User: An arginine on a loop stands out in the site this antibody Fv faces. The target is a HigA2-like helix-turn-helix domain-containing protein from an unclassified Mesorhizobium.

Target: MAATHPRRMNREGNSDTINLRSSSKAARDELRSALTATVARRELSQTDAAKLCRTDQPTMSKVMAGRVDSISIDQLARWLTALGCTVEIHLYGPVVDQDGALRVVIHE

Starting Fv: VH: EVQLVQSGAEVKKPGESLKISCKGSGYNFTTHIVGWVRQMPGKGLEWMGDIYALFDSATYSEKFKVQVTISADKSISTAYLQWSSLKASDTAMYYCARLRIGRSPSAGPYLDYWGQGTLVTVSS VL: DIVMTQTPLSLSVTPGQPASISCRSSQSLLDYDGNTLLHWYLQKPGQSPQLLIYKVSNRASGVPDRFSGSGSGTDFTLKISRVEAEDVGVYYCSQDFSPHITFGQGTKVEIK

Co-folded model of the target and the binder:
Amino acid sequence: MAATHPRRMNREGNSDTINLRSSSKAARDELRSALTATVARRELSQTDAAKLCRTDQPTMSKVMAGRVDSISIDQLARWLTALGCTVEIHLYGPVVDQDGALRVVIHE
Amino acid sequence: EVQLVQSGAEVKKPGESLKISCKGSGYNFTTHIVGWVRQMPGKGLEWMGDIYALFDSATYSEKFKVQVTISADKSISTAYLQWSSLKASDTAMYYCARLRIGRSPSAGPYLDYWGQGTLVTVSS
Amino acid sequence: DIVMTQTPLSLSVTPGQPASISCRSSQSLLDYDGNTLLHWYLQKPGQSPQLLIYKVSNRASGVPDRFSGSGSGTDFTLKISRVEAEDVGVYYCSQDFSPHITFGQGTKVEIK
Repeated sequence: MAATHPRRMNREGNSDTINLRSSSKAARDELRSALTATVARRELSQTDAAKLCRTDQPTMSKVMAGRVDSISIDQLARWLTALGCTVEIHLYGPVVDQDGALRVVIHE
Repeated sequence: EVQLVQSGAEVKKPGESLKISCKGSGYNFTTHIVGWVRQMPGKGLEWMGDIYALFDSATYSEKFKVQVTISADKSISTAYLQWSSLKASDTAMYYCARLRIGRSPSAGPYLDYWGQGTLVTVSS
Repeated sequence: DIVMTQTPLSLSVTPGQPASISCRSSQSLLDYDGNTLLHWYLQKPGQSPQLLIYKVSNRASGVPDRFSGSGSGTDFTLKISRVEAEDVGVYYCSQDFSPHITFGQGTKVEIK
């Protein structure tokens, strides 16, 4: 179980306990959405995309549809780079009294 | 215009090594996949494998995965097919071909441009 | 691997007459985008293979309209409405649905 801090004490909710899988899911969903958007922007079929990502179309389809919960950030990043994206990882140092965060920022 | 130009014919003896080449021009080689196809004398076409040059990432037919090495040098837009020890049964014509990856409506994948072929003869 | 089976393996045609070549795949070649990844190549005598038809029915650039492709599921057909002397060679079907590309055995077309 991940260590918790209260979110800013707002009326939406209480302090949350976040396990490591829960905190990474939002980042994976953002990368998955970026994958889908990239395939569409390049006008690739899923089979074209699968060829570039060195995988098969059924696997590509399941990942794009969100049906593979175990897909890693590393694998999604590798697929995005195979499709011609640049994936950068920015680490900002700790800020006292703030929770750590794992976020994806998409630049067009 | 898209062109794939292959290295010249080879006459070899069993046990010798060989590396044949396929140079692509008229397109972005690094972002495309190049495949290798064997045609034994009087026989049909057999896909051996292909390579995505950007990541030097090759995929092989099960038949050929321990027989050959597929590689690329993206700095000179060239794909390679290599044997460490040739056999007489490697006597064949070898083609490279570009896998079309692209924009609708003519999006791939399919092999749209082919090299002229490299005849490899292996005889004792 | 997906097996591609062509019939006939050899075809002798009177000039000006139609020709038809069948190709059967061991499984569906339809992807989620609705593309059926079945292609036809022609290898004329002494030449490299060249793309003839892609994705079942789309003629490659420069291919005459006497060539047409059709089919769905696992059964596909290439038709030549009027065979000409320049059409001699070996015709191959292929699939790109799998990461492992496979070809049919080839159909040799000759003029009699």

What surrounds that arginine?

Model: Target Arg54 meets VH Asp50, VH Tyr52, VH Ser57 and VH Thr59, while nearby Lys51 lies between the two CDR3 loops. Numbering is sequential along each chain, and residues without VH or VL are the target's. All structures and outcomes here are computed predictions, so real binding may differ.

User: VL Asn35, in CDR-L1, only grazes Ser45. As a first step, would mutating asparagine 35 to threonine tighten or loosen the grip?

Model: Loosen it greatly, the prediction says, leaving no reliable pose. So faint a contact doesn't explain that, though the asparagine may support the loop's shape.

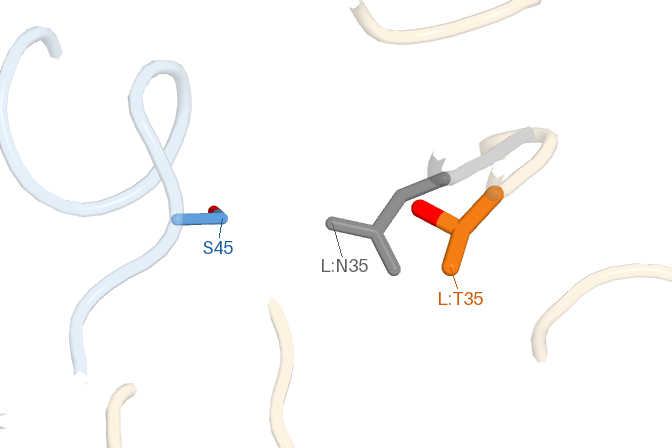
VL asparagine 35 to threonine near Ser45, with the old side chain gray, the new one orange and the target blue. In every panel, a dashed line is a polar contact in that particular model; only those that persist from model to model count as bonds in the text.

User: VH Phe55, in CDR-H2, rests against Thr81 and Ala82. Would phenylalanine 55 to isoleucine be expected to raise or lower binding?

Model: Raise it, most likely, making this the best design so far. Isoleucine keeps Ala82 and trades Thr81 for Arg54, so a smaller, branched hydrophobe may fit better beside the arginine's stem.

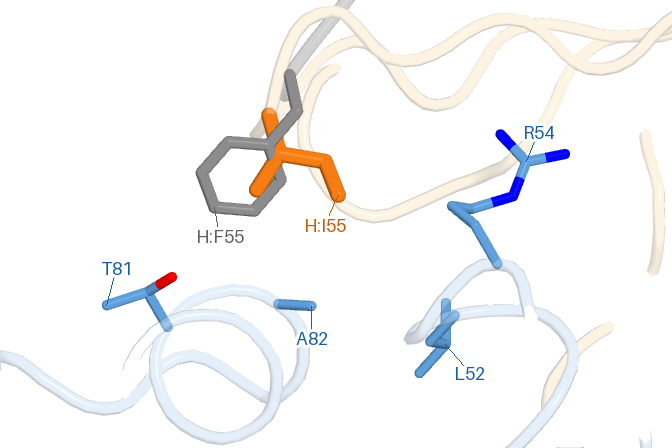
VH phenylalanine 55 to isoleucine, with Leu52, Arg54, Thr81 and Ala82.

User: VL Pro99, in CDR-L3, touches Asp56. With proline 99 to isoleucine, is binding tightened or loosened?

Model: Seemingly neither, as modelled, so proline stays. Isoleucine lies against Arg54 and Thr55 instead, and VL Asp96 gains a salt bridge to Lys51. Losing proline's rigidity may offset those gains.

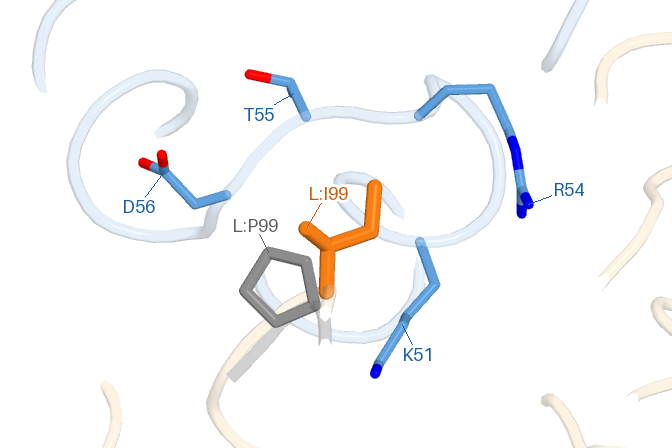
VL proline 99 to isoleucine, with Lys51, Arg54, Thr55 and Asp56.

User: VH Pro109, in CDR-H3, sits against Thr47 and Lys51. Comment on whether proline 109 to tyrosine favours binding.

Model: It is predicted to disfavour binding. Tyrosine keeps only Lys51, which gains contact with VL Asp96 but loses VH Ile33 and VH Leu99, and VH Ile101 leaves Asp48. The large ring probably disturbs its neighbours' packing.

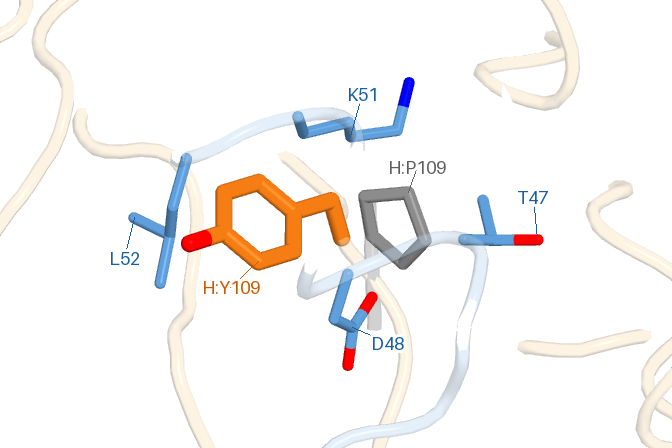
VH proline 109 to tyrosine, with Thr47, Asp48, Lys51 and Leu52.

User: VH Gly102, in CDR-H3, brushes Glu43, Leu44 and Asp48. Would glycine 102 to arginine tighten or loosen the grip?

Model: Loosen it, in the model. Arginine forms no salt bridge with either acidic residue, although VH Ser104 gains a backbone hydrogen bond to Glu43. A long, charged side chain may be hard to accommodate here.

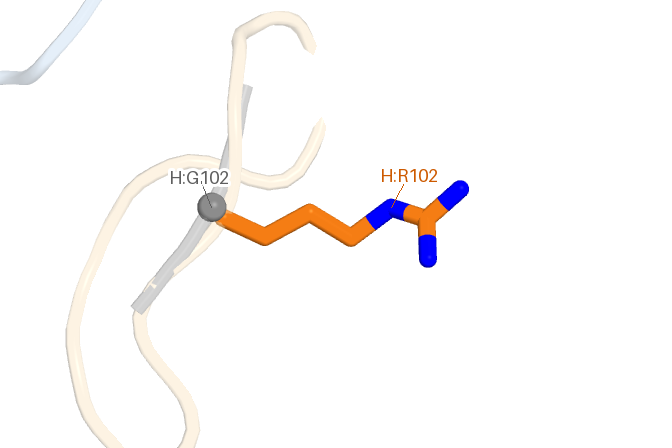
VH glycine 102 to arginine, with no target residue close enough to draw.

User: VH Asp50, in CDR-H2, forms a salt bridge with Arg54. Would aspartate 50 to tryptophan raise or lower binding?

Model: Lower it sharply, by prediction, and no dependable pose emerges. Tryptophan removes the arginine's charge partner and probably crowds it too.

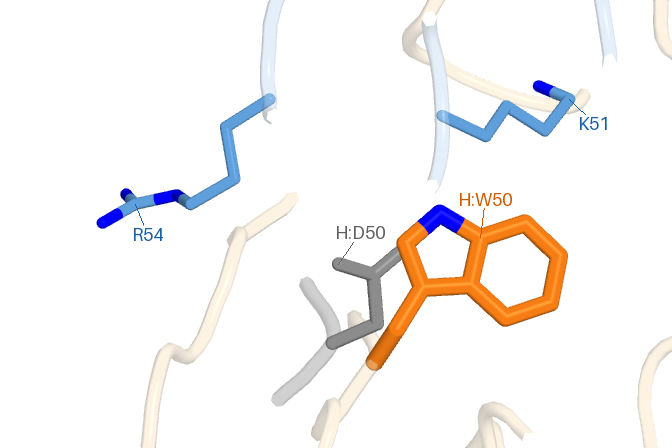
VH aspartate 50 to tryptophan, with Lys51 and Arg54.

User: VL Ile101, in CDR-L3, scarcely reaches Lys51. With isoleucine 101 to threonine, is binding tightened or loosened?

Model: Tightened, by the look of the prediction, and the mutation is carried forward. Threonine also hardly meets Lys51, but VL Asp96 gains a salt bridge to it. A smaller, polar neighbour may suit that charged pair, though the same bridge brings no net gain in the VL Pro99 step.

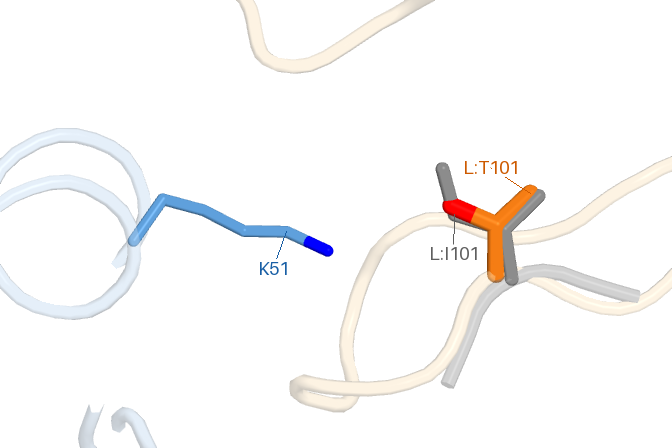
VL isoleucine 101 to threonine, with Lys51.

User: VL Ser98, in CDR-L3, hydrogen-bonds to Lys51 through its backbone. Does serine 98 to glutamate favour or disfavour binding?

Model: It disfavours binding, as computed. The backbone bond survives and VL Pro99 adds another to Lys51, so the contacts don't explain the loss.

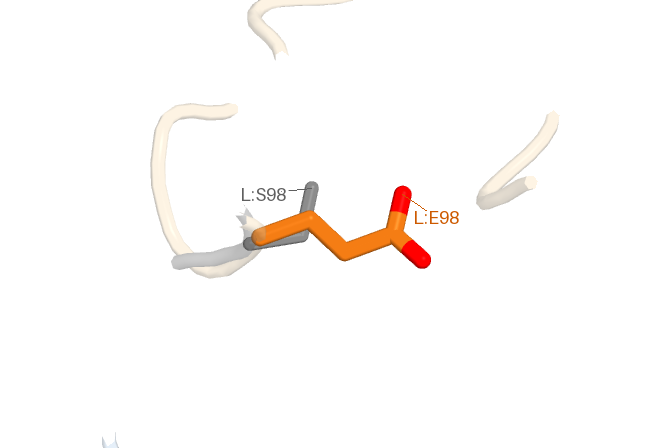
VL serine 98 to glutamate, with no target residue near enough to show.

User: VL Asp33, in CDR-L1, touches Ser45 and hydrogen-bonds to the Gln46 backbone. Would aspartate 33 to threonine tighten or loosen the grip?

Model: Loosen it severely, according to the model, which cannot place the Fv with confidence. Aspartate suits the exposed backbone amides at the start of a helix, and threonine probably cannot replace it there.

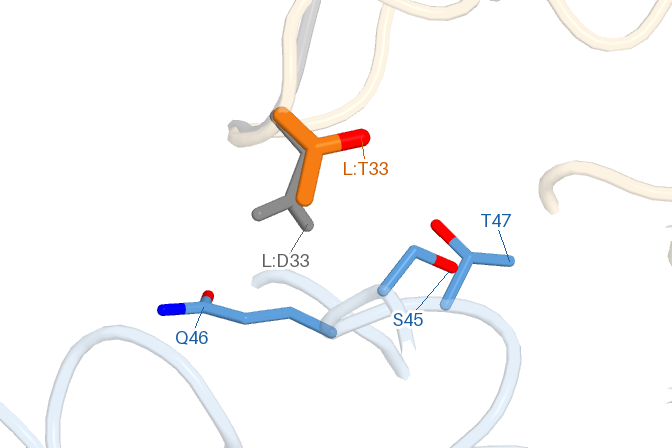
VL aspartate 33 to threonine, laid onto the earlier design's pose, with Ser45, Gln46 and Thr47.

User: VL Asp31, in the same loop, hydrogen-bonds to Thr47 and lies against it and Gln57. Would aspartate 31 to tyrosine raise or lower binding?

Model: Predicted binding falls a long way, with no trustworthy pose. A bulky ring is unlikely to reproduce the short carboxylate's bond to Thr47.

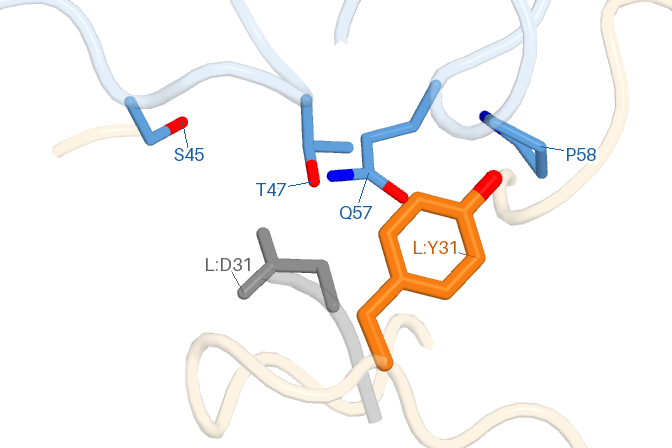
VL aspartate 31 to tyrosine, with Ser45, Thr47, Gln57 and Pro58.

User: VH Tyr52, in CDR-H2, nestles among Leu52, Arg54 and Ala82, hydrogen-bonding to the Ala82 backbone. With tyrosine 52 to aspartate, is binding tightened or loosened?

Model: Loosened, as modelled. Aspartate hardly reaches those three, and contacts shift elsewhere, with VH Thr59 replacing VH Ser57 in packing against Arg54. Losing both the ring and its hydroxyl is the likely cost.

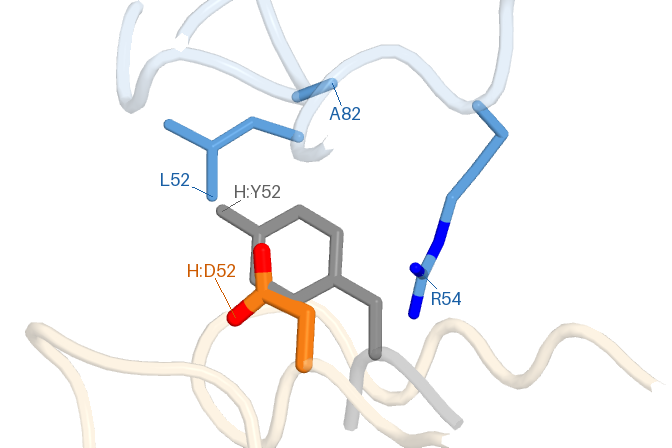
VH tyrosine 52 to aspartate, with target Leu52, Arg54 and Ala82.

User: VL Tyr32, in CDR-L1, touches Gln46, and its backbone hydrogen-bonds to Gln57. Comment on whether tyrosine 32 to asparagine favours or disfavours binding.

Model: It is expected to do neither, so tyrosine stays. Asparagine rests on Gln57 and hydrogen-bonds to Ser61, apparently an even exchange on this polar surface.

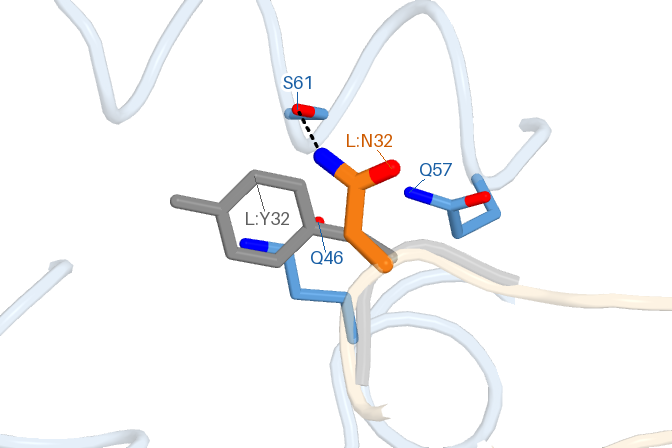
VL tyrosine 32 to asparagine, with Gln46, Gln57 and Ser61.

User: VL Asp96, in CDR-L3, now pairs with Lys51. Would aspartate 96 to tyrosine tighten or loosen the grip?

Model: Loosen it, by prediction. Tyrosine lies along Lys51 and offers it a backbone hydrogen bond, but the salt bridge goes and, among other shifts, VL Phe97 leaves Pro58. Packing seems a poor substitute for the opposite charge.

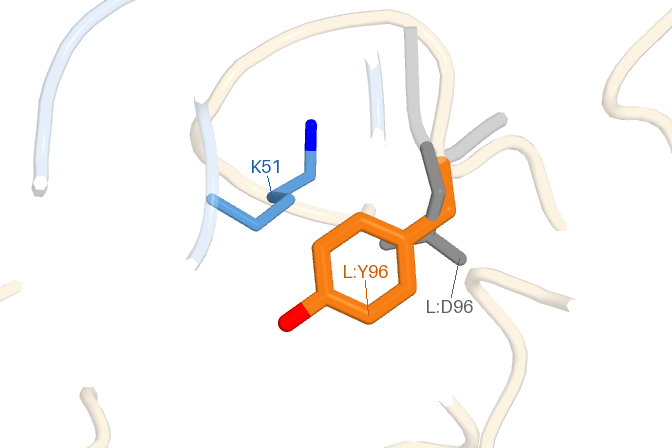
VL aspartate 96 to tyrosine, with Lys51.

User: VH Ala107, in CDR-H3, skims Asp48. Relative to the best design so far, would alanine 107 to glycine be expected to raise or lower binding?

Model: Raise it, most likely, and the mutation is kept. Glycine itself still only skims Asp48, but the VH Gly102 backbone now hydrogen-bonds to that residue, and VH Ser104 bonds to the Glu43 backbone. Glycine's flexibility may let the loop settle against the target.

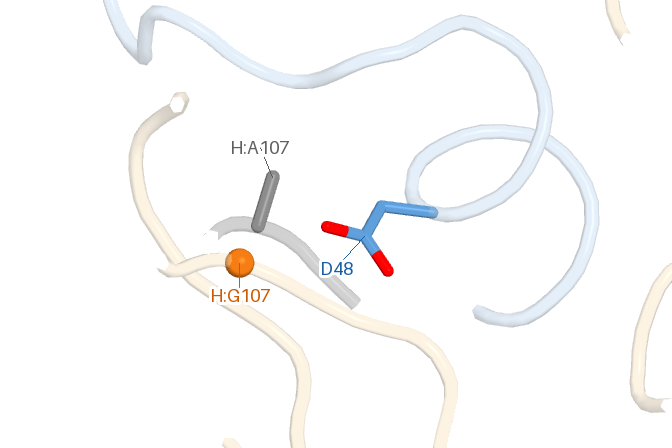
VH alanine 107 to glycine, with Asp48.

User: VH Gly102 now has that backbone bond to Asp48. With glycine 102 to lysine, is binding tightened or loosened?

Model: Loosened, the model suggests. That bond disappears, along with those from VH Ser104 to Glu43 and from VH Gly108 to Asp48. Like arginine, lysine may be too long for this part of the loop, despite the acidic residues nearby.

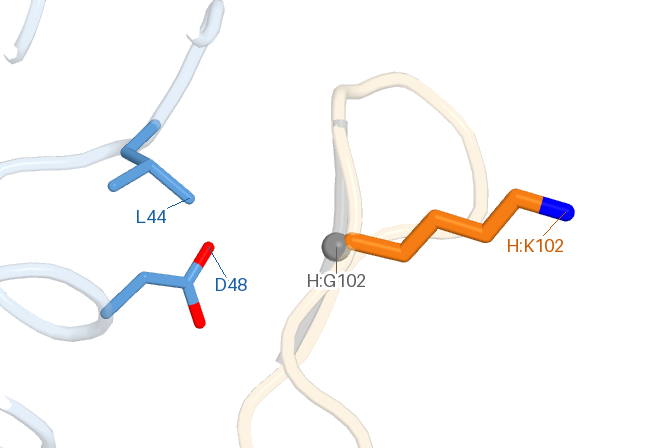
VH glycine 102 to lysine, with Leu44 and Asp48.

User: Starting from the same bond to Asp48, does VH glycine 102 to alanine favour or disfavour binding?

Model: Neither, as computed, so glycine stays. Alanine only brushes Glu43, Leu44 and Asp48. The backbone bond therefore seems dispensable, and a methyl group appears to fit where long, positive side chains do not.

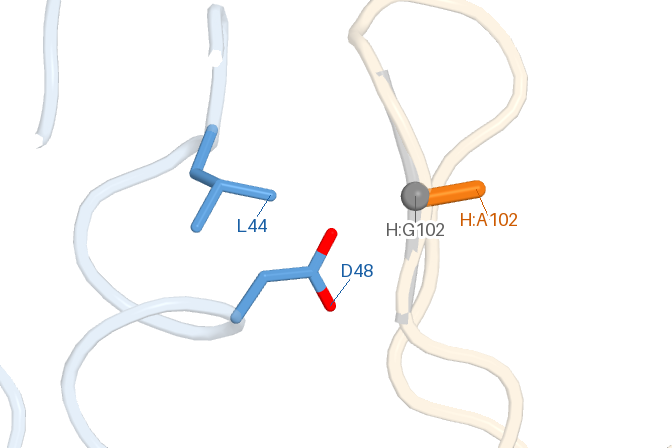
VH glycine 102 to alanine, with Leu44 and Asp48.

User: Which design ranks highest overall?

Model: The one combining VH phenylalanine 55 to isoleucine, VL isoleucine 101 to threonine and VH alanine 107 to glycine. It is predicted to bind far better than the start, with a confidently modelled interface.

Its sequence: VH: EVQLVQSGAEVKKPGESLKISCKGSGYNFTTHIVGWVRQMPGKGLEWMGDIYALIDSATYSEKFKVQVTISADKSISTAYLQWSSLKASDTAMYYCARLRIGRSPSGGPYLDYWGQGTLVTVSS VL: DIVMTQTPLSLSVTPGQPASISCRSSQSLLDYDGNTLLHWYLQKPGQSPQLLIYKVSNRASGVPDRFSGSGSGTDFTLKISRVEAEDVGVYYCSQDFSPHTTFGQGTKVEIK

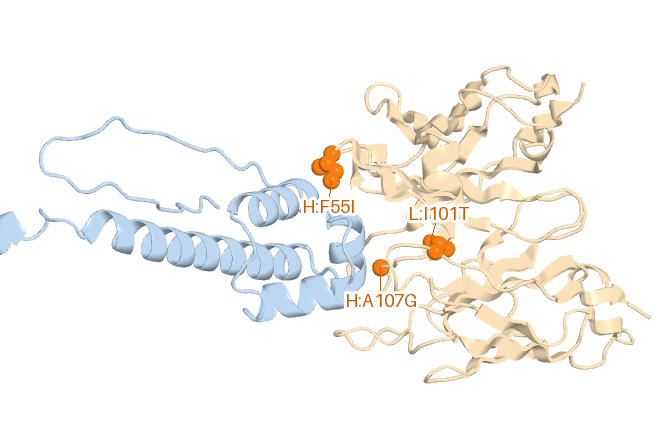
The whole final complex, with the target pale blue, the binder pale orange and side chains that differ from the start as orange spheres.

User: What does this target want from a binder?

Model: The predictions favour short acidic side chains at the anchors: VH Asp50 for Arg54, VL Asp96 for Lys51, VL Asp31 for Thr47 and VL Asp33 for the Gln46 backbone. Around Arg54 and Ala82, they favour aromatic VH Tyr52 beside compact, hydrophobic VH Ile55. Near Lys51 they prefer VH Pro109 and small, polar VL Thr101. CDR-H3 does best along Glu43 and Asp48 with glycine at VH 107 and glycine or alanine at VH 102.

VL 32 and VL 99 each tolerate the alternative tried. The predictions argue against aromatic rings in place of the anchoring aspartates or VH Pro109, long positive side chains at VH 102, aspartate at VH 52, glutamate at VL 98, and threonine at VL 33 or VL 35, even though VL Asn35 hardly meets the target.